# Side-chain swaps in a minibinder against HERV-H LTR-associating protein 2

Target, HERV-H LTR-associating protein 2 from Esox lucius: MRCWCFIYVILLMELQVFSQEIVQGFLGENVILPCTYVEKLPDYTVFWRYKDEKTVYDINAGKPYLNKQDPQFINRTSFFPNEWQNGNFSLILTYLKASDSGVYSCALPAVDIIHSVELSVQVRPTSQTKADPKSNSSVSIGGNTVRLFLFLFIISSFLK

Starting minibinder, 85 residues: SIISLLKLKMKLIKKEYKRELKKLDKLYKREVKEANEDKDASEEEAQESKNHSYNYAVHRHRMMKKSYEKQMMQVIKLIKIELNN

The binder's second helix lay across target strands and loops, where a nonpolar patch (Phe47, Ala107, Pro109, Ile114) was bordered by Arg49, Asp52, Asp58, Tyr65, Lys68 and Asp112. The first helix reached target Glu53, and residues near the binder's ends met target helices at Val9 and Phe158.

All structures and binding outcomes described here were predicted by a model, and none was measured. Each step made one swap in the template, meaning the best design up to that point.

## The middle of the second helix

The first step changed binder serine 49 to alanine, removing a hydroxyl from a residue that hydrogen-bonded to target Lys68. Computed binding went down, and the starting design remained the template. The variant could not be placed reliably on the target, so the loss of that bond is only a possible cause.

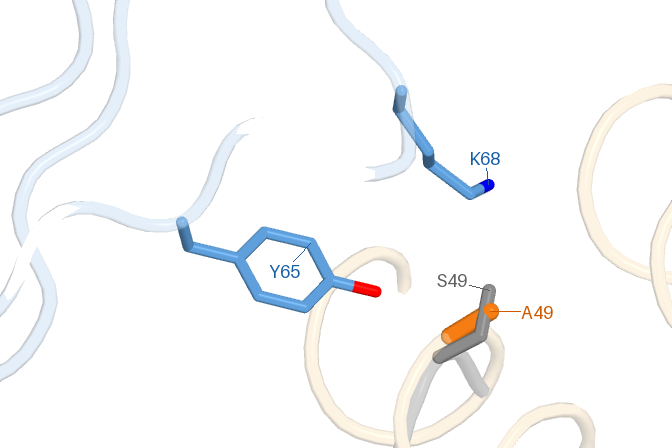
Serine 49 to alanine near target Tyr65 and Lys68, with the old side chain gray, the new one orange and target residues blue. In every panel, a dashed line is a polar contact in that particular model; the text goes by what most predictions agree on, which may be fewer bonds.

Binder Tyr56 rested against target Phe47 and Arg49. Swapping tyrosine 56 to lysine was predicted to destabilize the complex severely, and tyrosine stayed. No dependable structure emerged, but the swap plausibly cost aromatic packing while bringing a positive charge toward target Arg49.

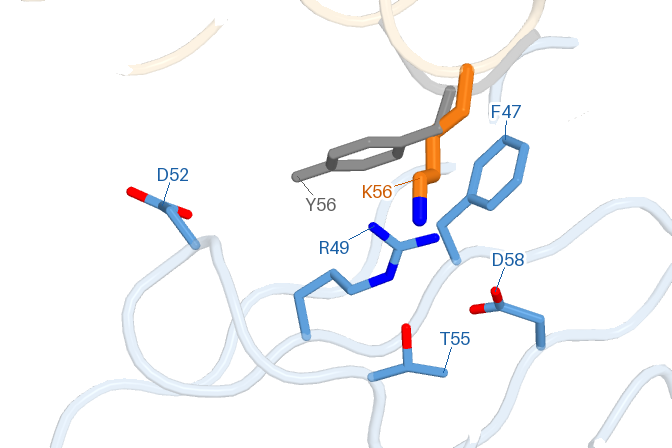
Tyrosine 56 to lysine, overlaid on the earlier pose, with target Phe47, Arg49 and Asp58.

Next came arginine 60 to methionine, at a binder position that formed a salt bridge with target Asp52 and touched Ile114. Predicted binding was stronger, and the variant became the template. Met60 only grazed target Ala107 and Ile114, but its neighbors shifted: binder His59 took over from His52 against target Phe47, and binder Arg62 and Met63 engaged target Pro109. An uncharged side chain may have let the helix settle better on the nonpolar patch.

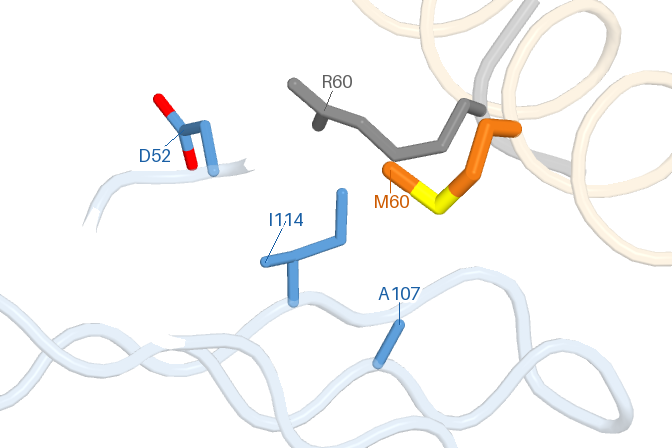
Arginine 60 to methionine, with target Asp52, Ala107 and Ile114.

Binder Ser53 lay in light contact with target Lys68. With serine 53 to arginine, the design was less likely to bind, by the model, and was set aside. Arg53 hydrogen-bonded to target Thr55 and the Lys68 backbone but sat close to target Arg49. Repulsion there probably outweighed the gains, together with lost hydrogen bonds from binder Ser49 and His52 to target Lys68 and Asn60, respectively.

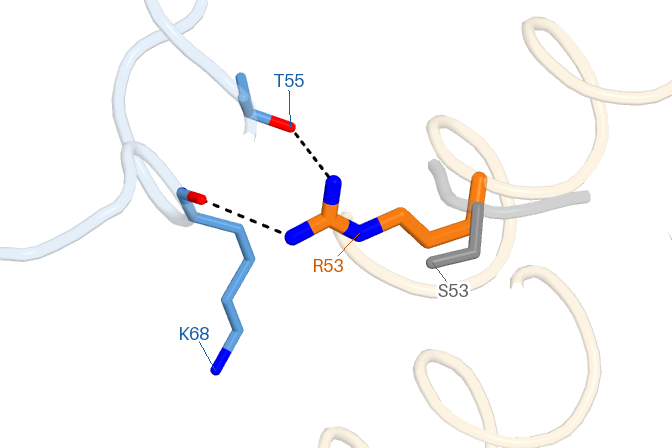
Serine 53 to arginine, beside target Thr55 and Lys68.

The following step took binder arginine 62 to tyrosine. The arginine had paired with target Asp112 and hydrogen-bonded to the backbone of Pro109. Computed binding went down sharply, so Arg62 was retained. Tyr62 leaned on target Asp112 but reproduced neither polar interaction, which suggests that this acidic edge favors a positive partner. A distant salt bridge from binder Glu82 to target Arg2 also disappeared.

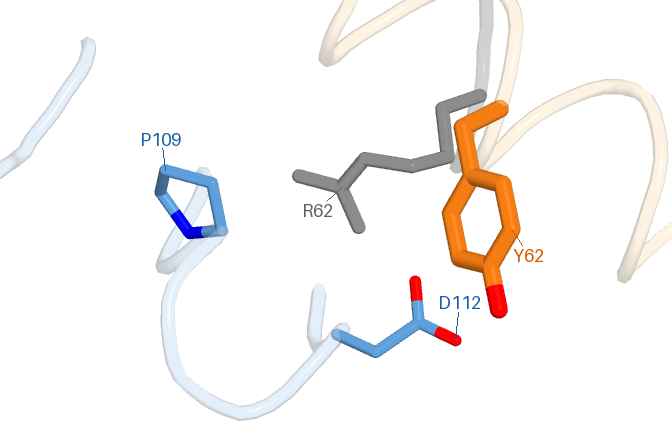
Arginine 62 to tyrosine, with target Pro109 and Asp112.

## The first helix and the nonpolar patch

In the binder's first helix, arginine 30 to lysine altered a residue salt-bridged to target Glu53. Predicted binding was about the same, and the template stood. Lys30 kept the charge but found no lasting partner, so that bridge appeared to contribute little.

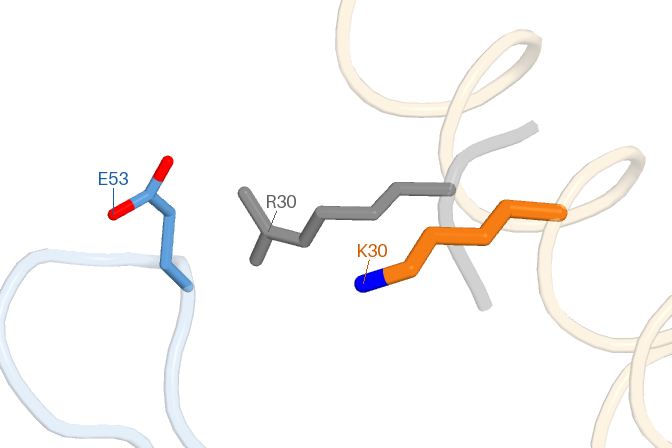
Arginine 30 to lysine, opposite target Glu53.

Binder Leu12 had no persistent contact with the target. Changing leucine 12 to methionine left computed binding essentially level, and the swap was not kept. Met12 was similarly unengaged, and a new contact between binder Ile2 and target Phe158 brought no evident benefit.

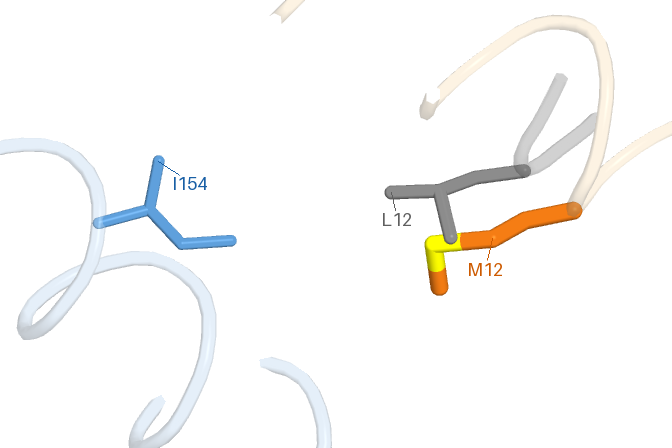
Leucine 12 to methionine, with target Ile154.

Back on the second helix, histidine 59 to phenylalanine replaced a binder ring that lay against target Phe47 and Pro109. The swap was predicted to stabilize the complex and joined Met60 in the template. Phe59 held those contacts and extended to target Ala107 and Ile114. The larger, nonpolar ring probably covered the patch well enough to offset the contacts that binder Arg62 and Met63 lost with target Pro109.

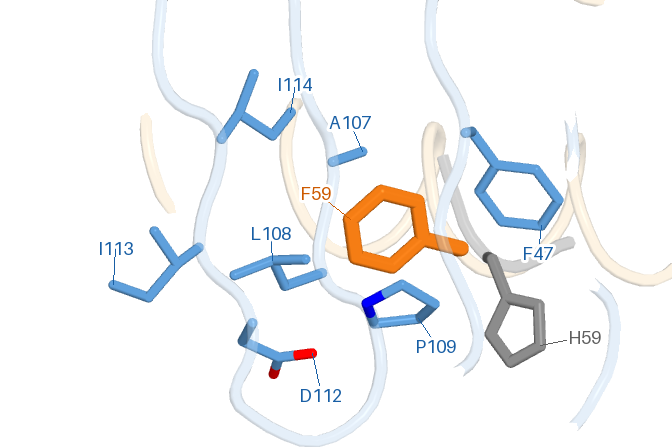
Histidine 59 to phenylalanine, among target Phe47, Ala107, Pro109 and Ile114.

Binder position 12, still without a regular target partner, was then changed from leucine to histidine. By the model, the design was about as likely to bind as before, and leucine remained. His12 also made no steady contact, consistent with a position outside the working interface.

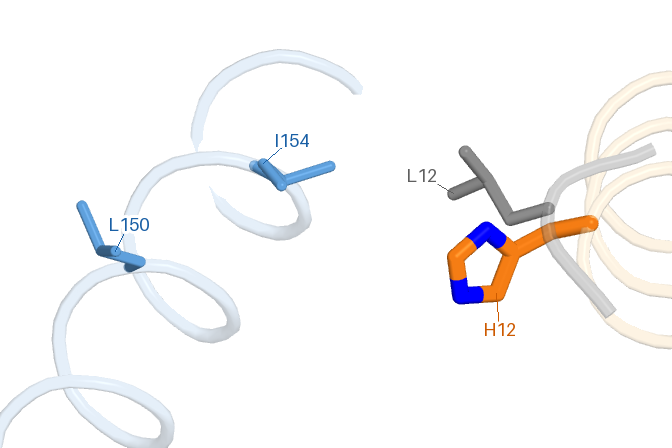
Leucine 12 to histidine, with target Leu150 and Ile154.

Near the binder's amino terminus, leucine 5 to phenylalanine enlarged a side chain that touched target Ile154 and Phe158. Computed binding hardly moved, and the template was unchanged. Phe5 additionally reached target Ile10, Phe151 and Ile155, and binder Leu8 met target Phe158. The contacts did not explain why this extra packing gave no advantage.

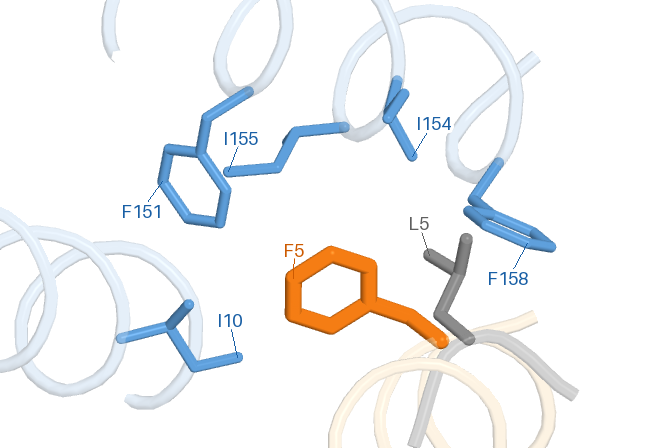
Leucine 5 to phenylalanine, among target Ile10, Phe151, Ile154, Ile155 and Phe158.

## Polar edges of the site

Binder Ser49 was still hydrogen-bonded to target Lys68 when the next step changed serine 49 to tyrosine. Predicted binding was neither clearly stronger nor weaker, so serine was kept. Tyr49 lay along target Asn67 and Lys68, with a backbone hydrogen bond to the latter, and binder Glu31 gained a salt bridge to the same lysine. Continued engagement of that lysine may explain why tyrosine was tolerated where alanine had not been.

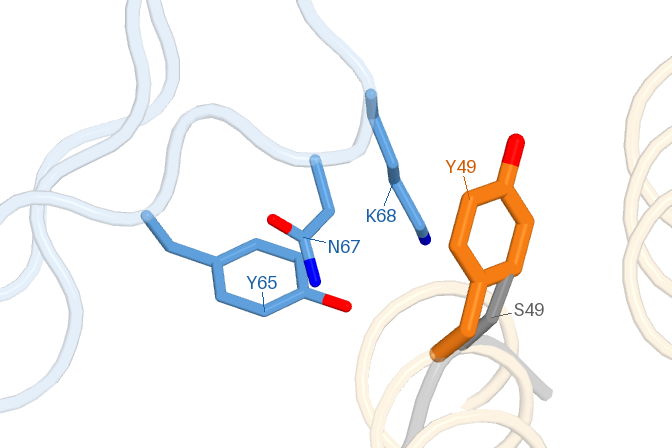
Serine 49 to tyrosine, with target Tyr65, Asn67 and Lys68.

Binder His52 hydrogen-bonded to target Asp58 and sat among Phe47, Tyr65 and Lys68. Swapping histidine 52 to tyrosine made predicted binding weaker, and the variant was dropped. Tyr52 touched only target Asn60 and Tyr65, with no bond to Asp58. The longer ring was probably unable to position its donor in this confined spot.

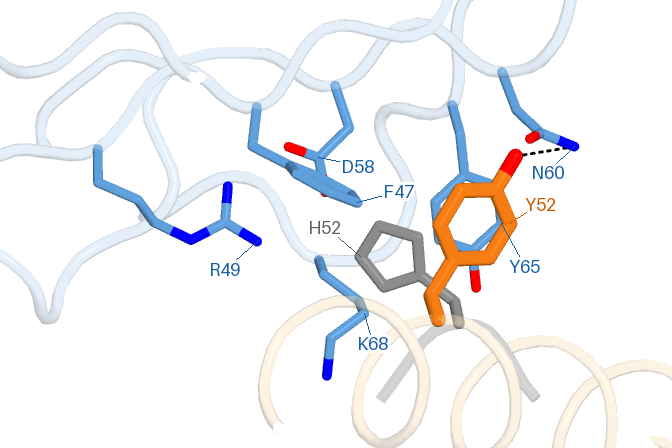
Histidine 52 to tyrosine, with target Phe47, Asp58, Asn60, Tyr65 and Lys68.

Glutamate 16 to glycine removed a side chain on the binder's first helix that just brushed target Arg147. The predicted stability of the complex was little changed, and the swap was not carried forward. Gly16 had no consistent target contact, suggesting that the marginal approach of opposite charges had mattered little.

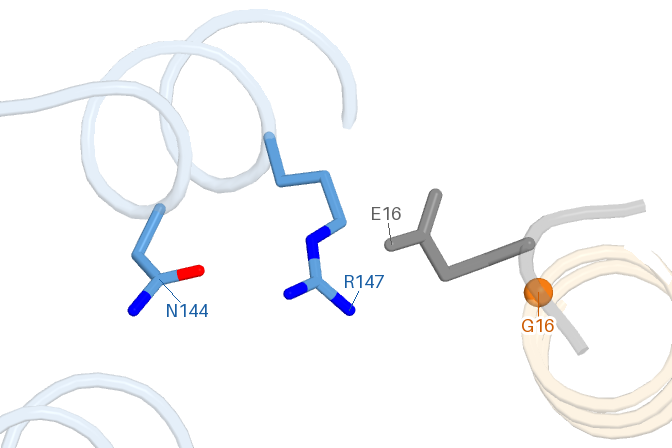
Glutamate 16 to glycine, near target Asn144 and Arg147.

Another step changed binder histidine 52 to glutamine, again replacing the ring bonded to target Asp58. Computed binding went up, and Gln52 entered the template alongside Phe59 and Met60. It hydrogen-bonded to both Asp58 and Asn60 of the target while staying against Tyr65 and Lys68. A flexible amide, able to donate and accept hydrogen bonds, likely suited these partners. Elsewhere, binder Arg30 and Glu31 formed salt bridges with target Glu53 and Lys68, respectively, and binder Ser49 gave up its bond to that lysine.

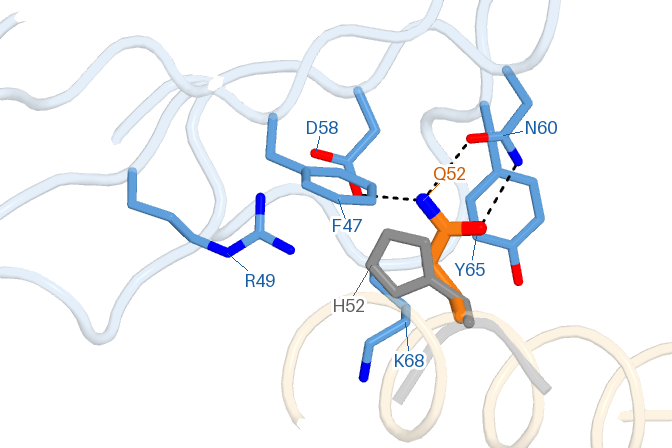
Histidine 52 to glutamine, with target Asp58, Asn60, Tyr65 and Lys68.

## Around target Phe47 and Asp58

Binder Phe59 spanned target Phe47, Ala107, Pro109 and Ile114. After the swap of phenylalanine 59 to leucine, the model rated the design less likely to bind, and phenylalanine was retained. Leu59 reached only target Phe47 and Pro109, as histidine had. Nonpolar character alone therefore seemed insufficient without the reach to cover the rest of the patch.

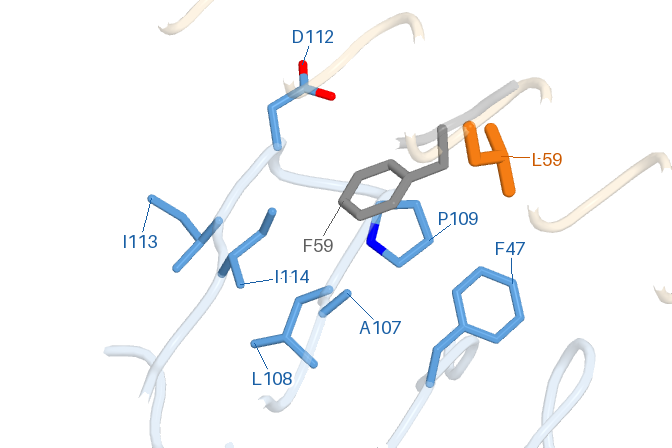
Phenylalanine 59 to leucine, among target Phe47, Ala107, Pro109 and Ile114.

Glutamine 52 to glutamate exchanged the binder amide bonded to target Asp58 and Asn60 for a carboxylate of similar shape. This was predicted to destabilize the complex, and the template kept Gln52. Glu52 still touched target Tyr65 but lost the hydrogen bonds and placed a negative charge beside Asp58. Taken with histidine and tyrosine, the result pointed to a need for a well-placed donor here.

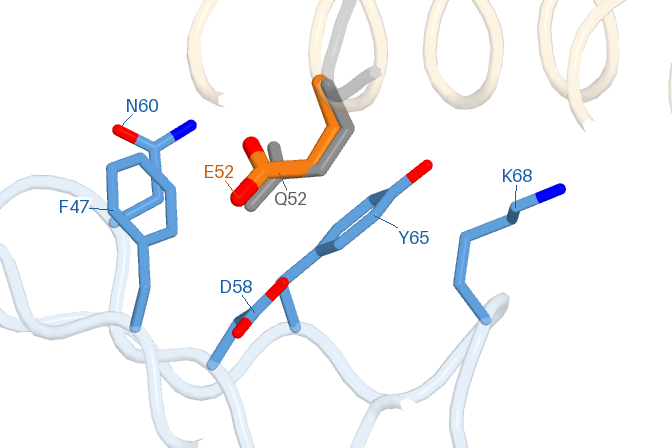
Glutamine 52 to glutamate, with target Asp58, Asn60 and Tyr65.

## Contacts with the target's helices

Binder Leu8 made only glancing contact with target Ile154. With leucine 8 to methionine, computed binding stayed roughly where it was, as did the template. Met8 formed no stable contact, so the position probably contributed little with either side chain.

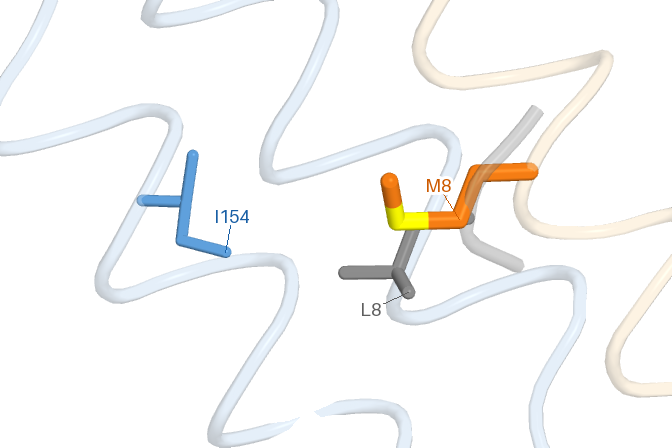
Leucine 8 to methionine, near target Ile154.

Toward the binder's other end, glutamine 74 to leucine replaced a polar residue that skimmed target Met13. Predicted binding was comparable, and the swap was not adopted. Leu74 did not settle against the target, which presumably left its greater hydrophobicity unused.

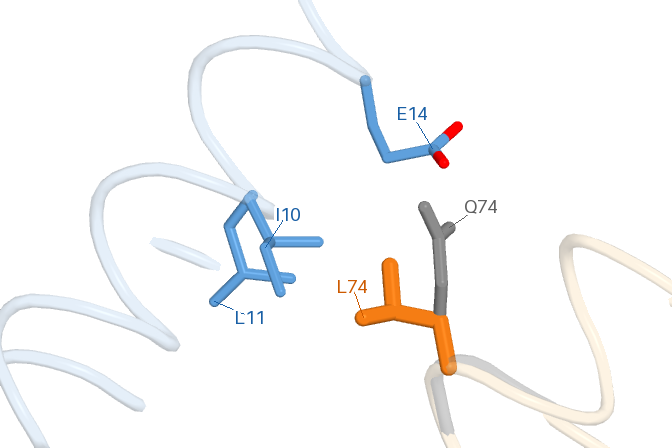
Glutamine 74 to leucine, with the old binder overlaid on the new pose beside target Ile10, Leu11 and Glu14.

## The interface as a whole

The best design combined arginine 60 to methionine, histidine 59 to phenylalanine and histidine 52 to glutamine. Its predicted binding was far stronger than that of the starting design, and its interface was modelled with confidence.

Final minibinder: SIISLLKLKMKLIKKEYKRELKKLDKLYKREVKEANEDKDASEEEAQESKNQSYNYAVFMHRMMKKSYEKQMMQVIKLIKIELNN

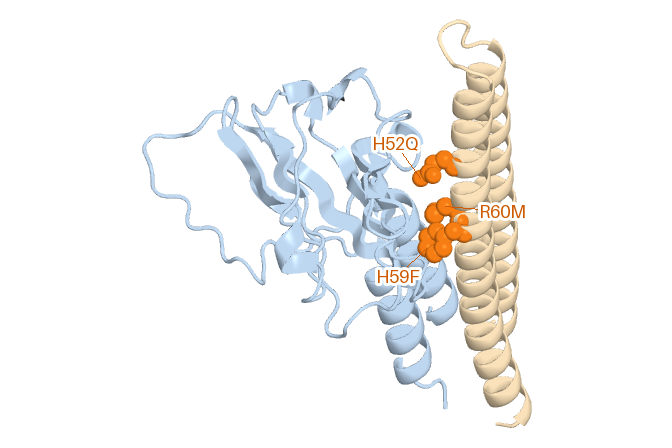
The final complex, with the target pale blue, the binder pale orange and side chains that differ from the start as orange spheres.

The predictions favored an interface carried by the binder's second helix. At position 52 they preferred a neutral amide bonding to target Asp58 and Asn60, and at 56 a tyrosine against target Phe47 and Arg49. The nonpolar patch was best served by a broad aromatic ring at binder position 59, with methionine rather than arginine at 60. Binder Arg62 supplied a favored positive partner for target Asp112, and binder position 49 accepted serine or tyrosine beside target Lys68.

The predictions disfavored positive binder residues at 53 or 56 near target Arg49, glutamate or tyrosine at 52, leucine at 59, tyrosine at 62 and alanine at 49. The swaps tried at binder positions 5, 8, 12, 16, 30 and 74 made little difference. Overall, the model favored covering the target's nonpolar patch and matching the charges and hydrogen bonds around it over adding contacts farther out.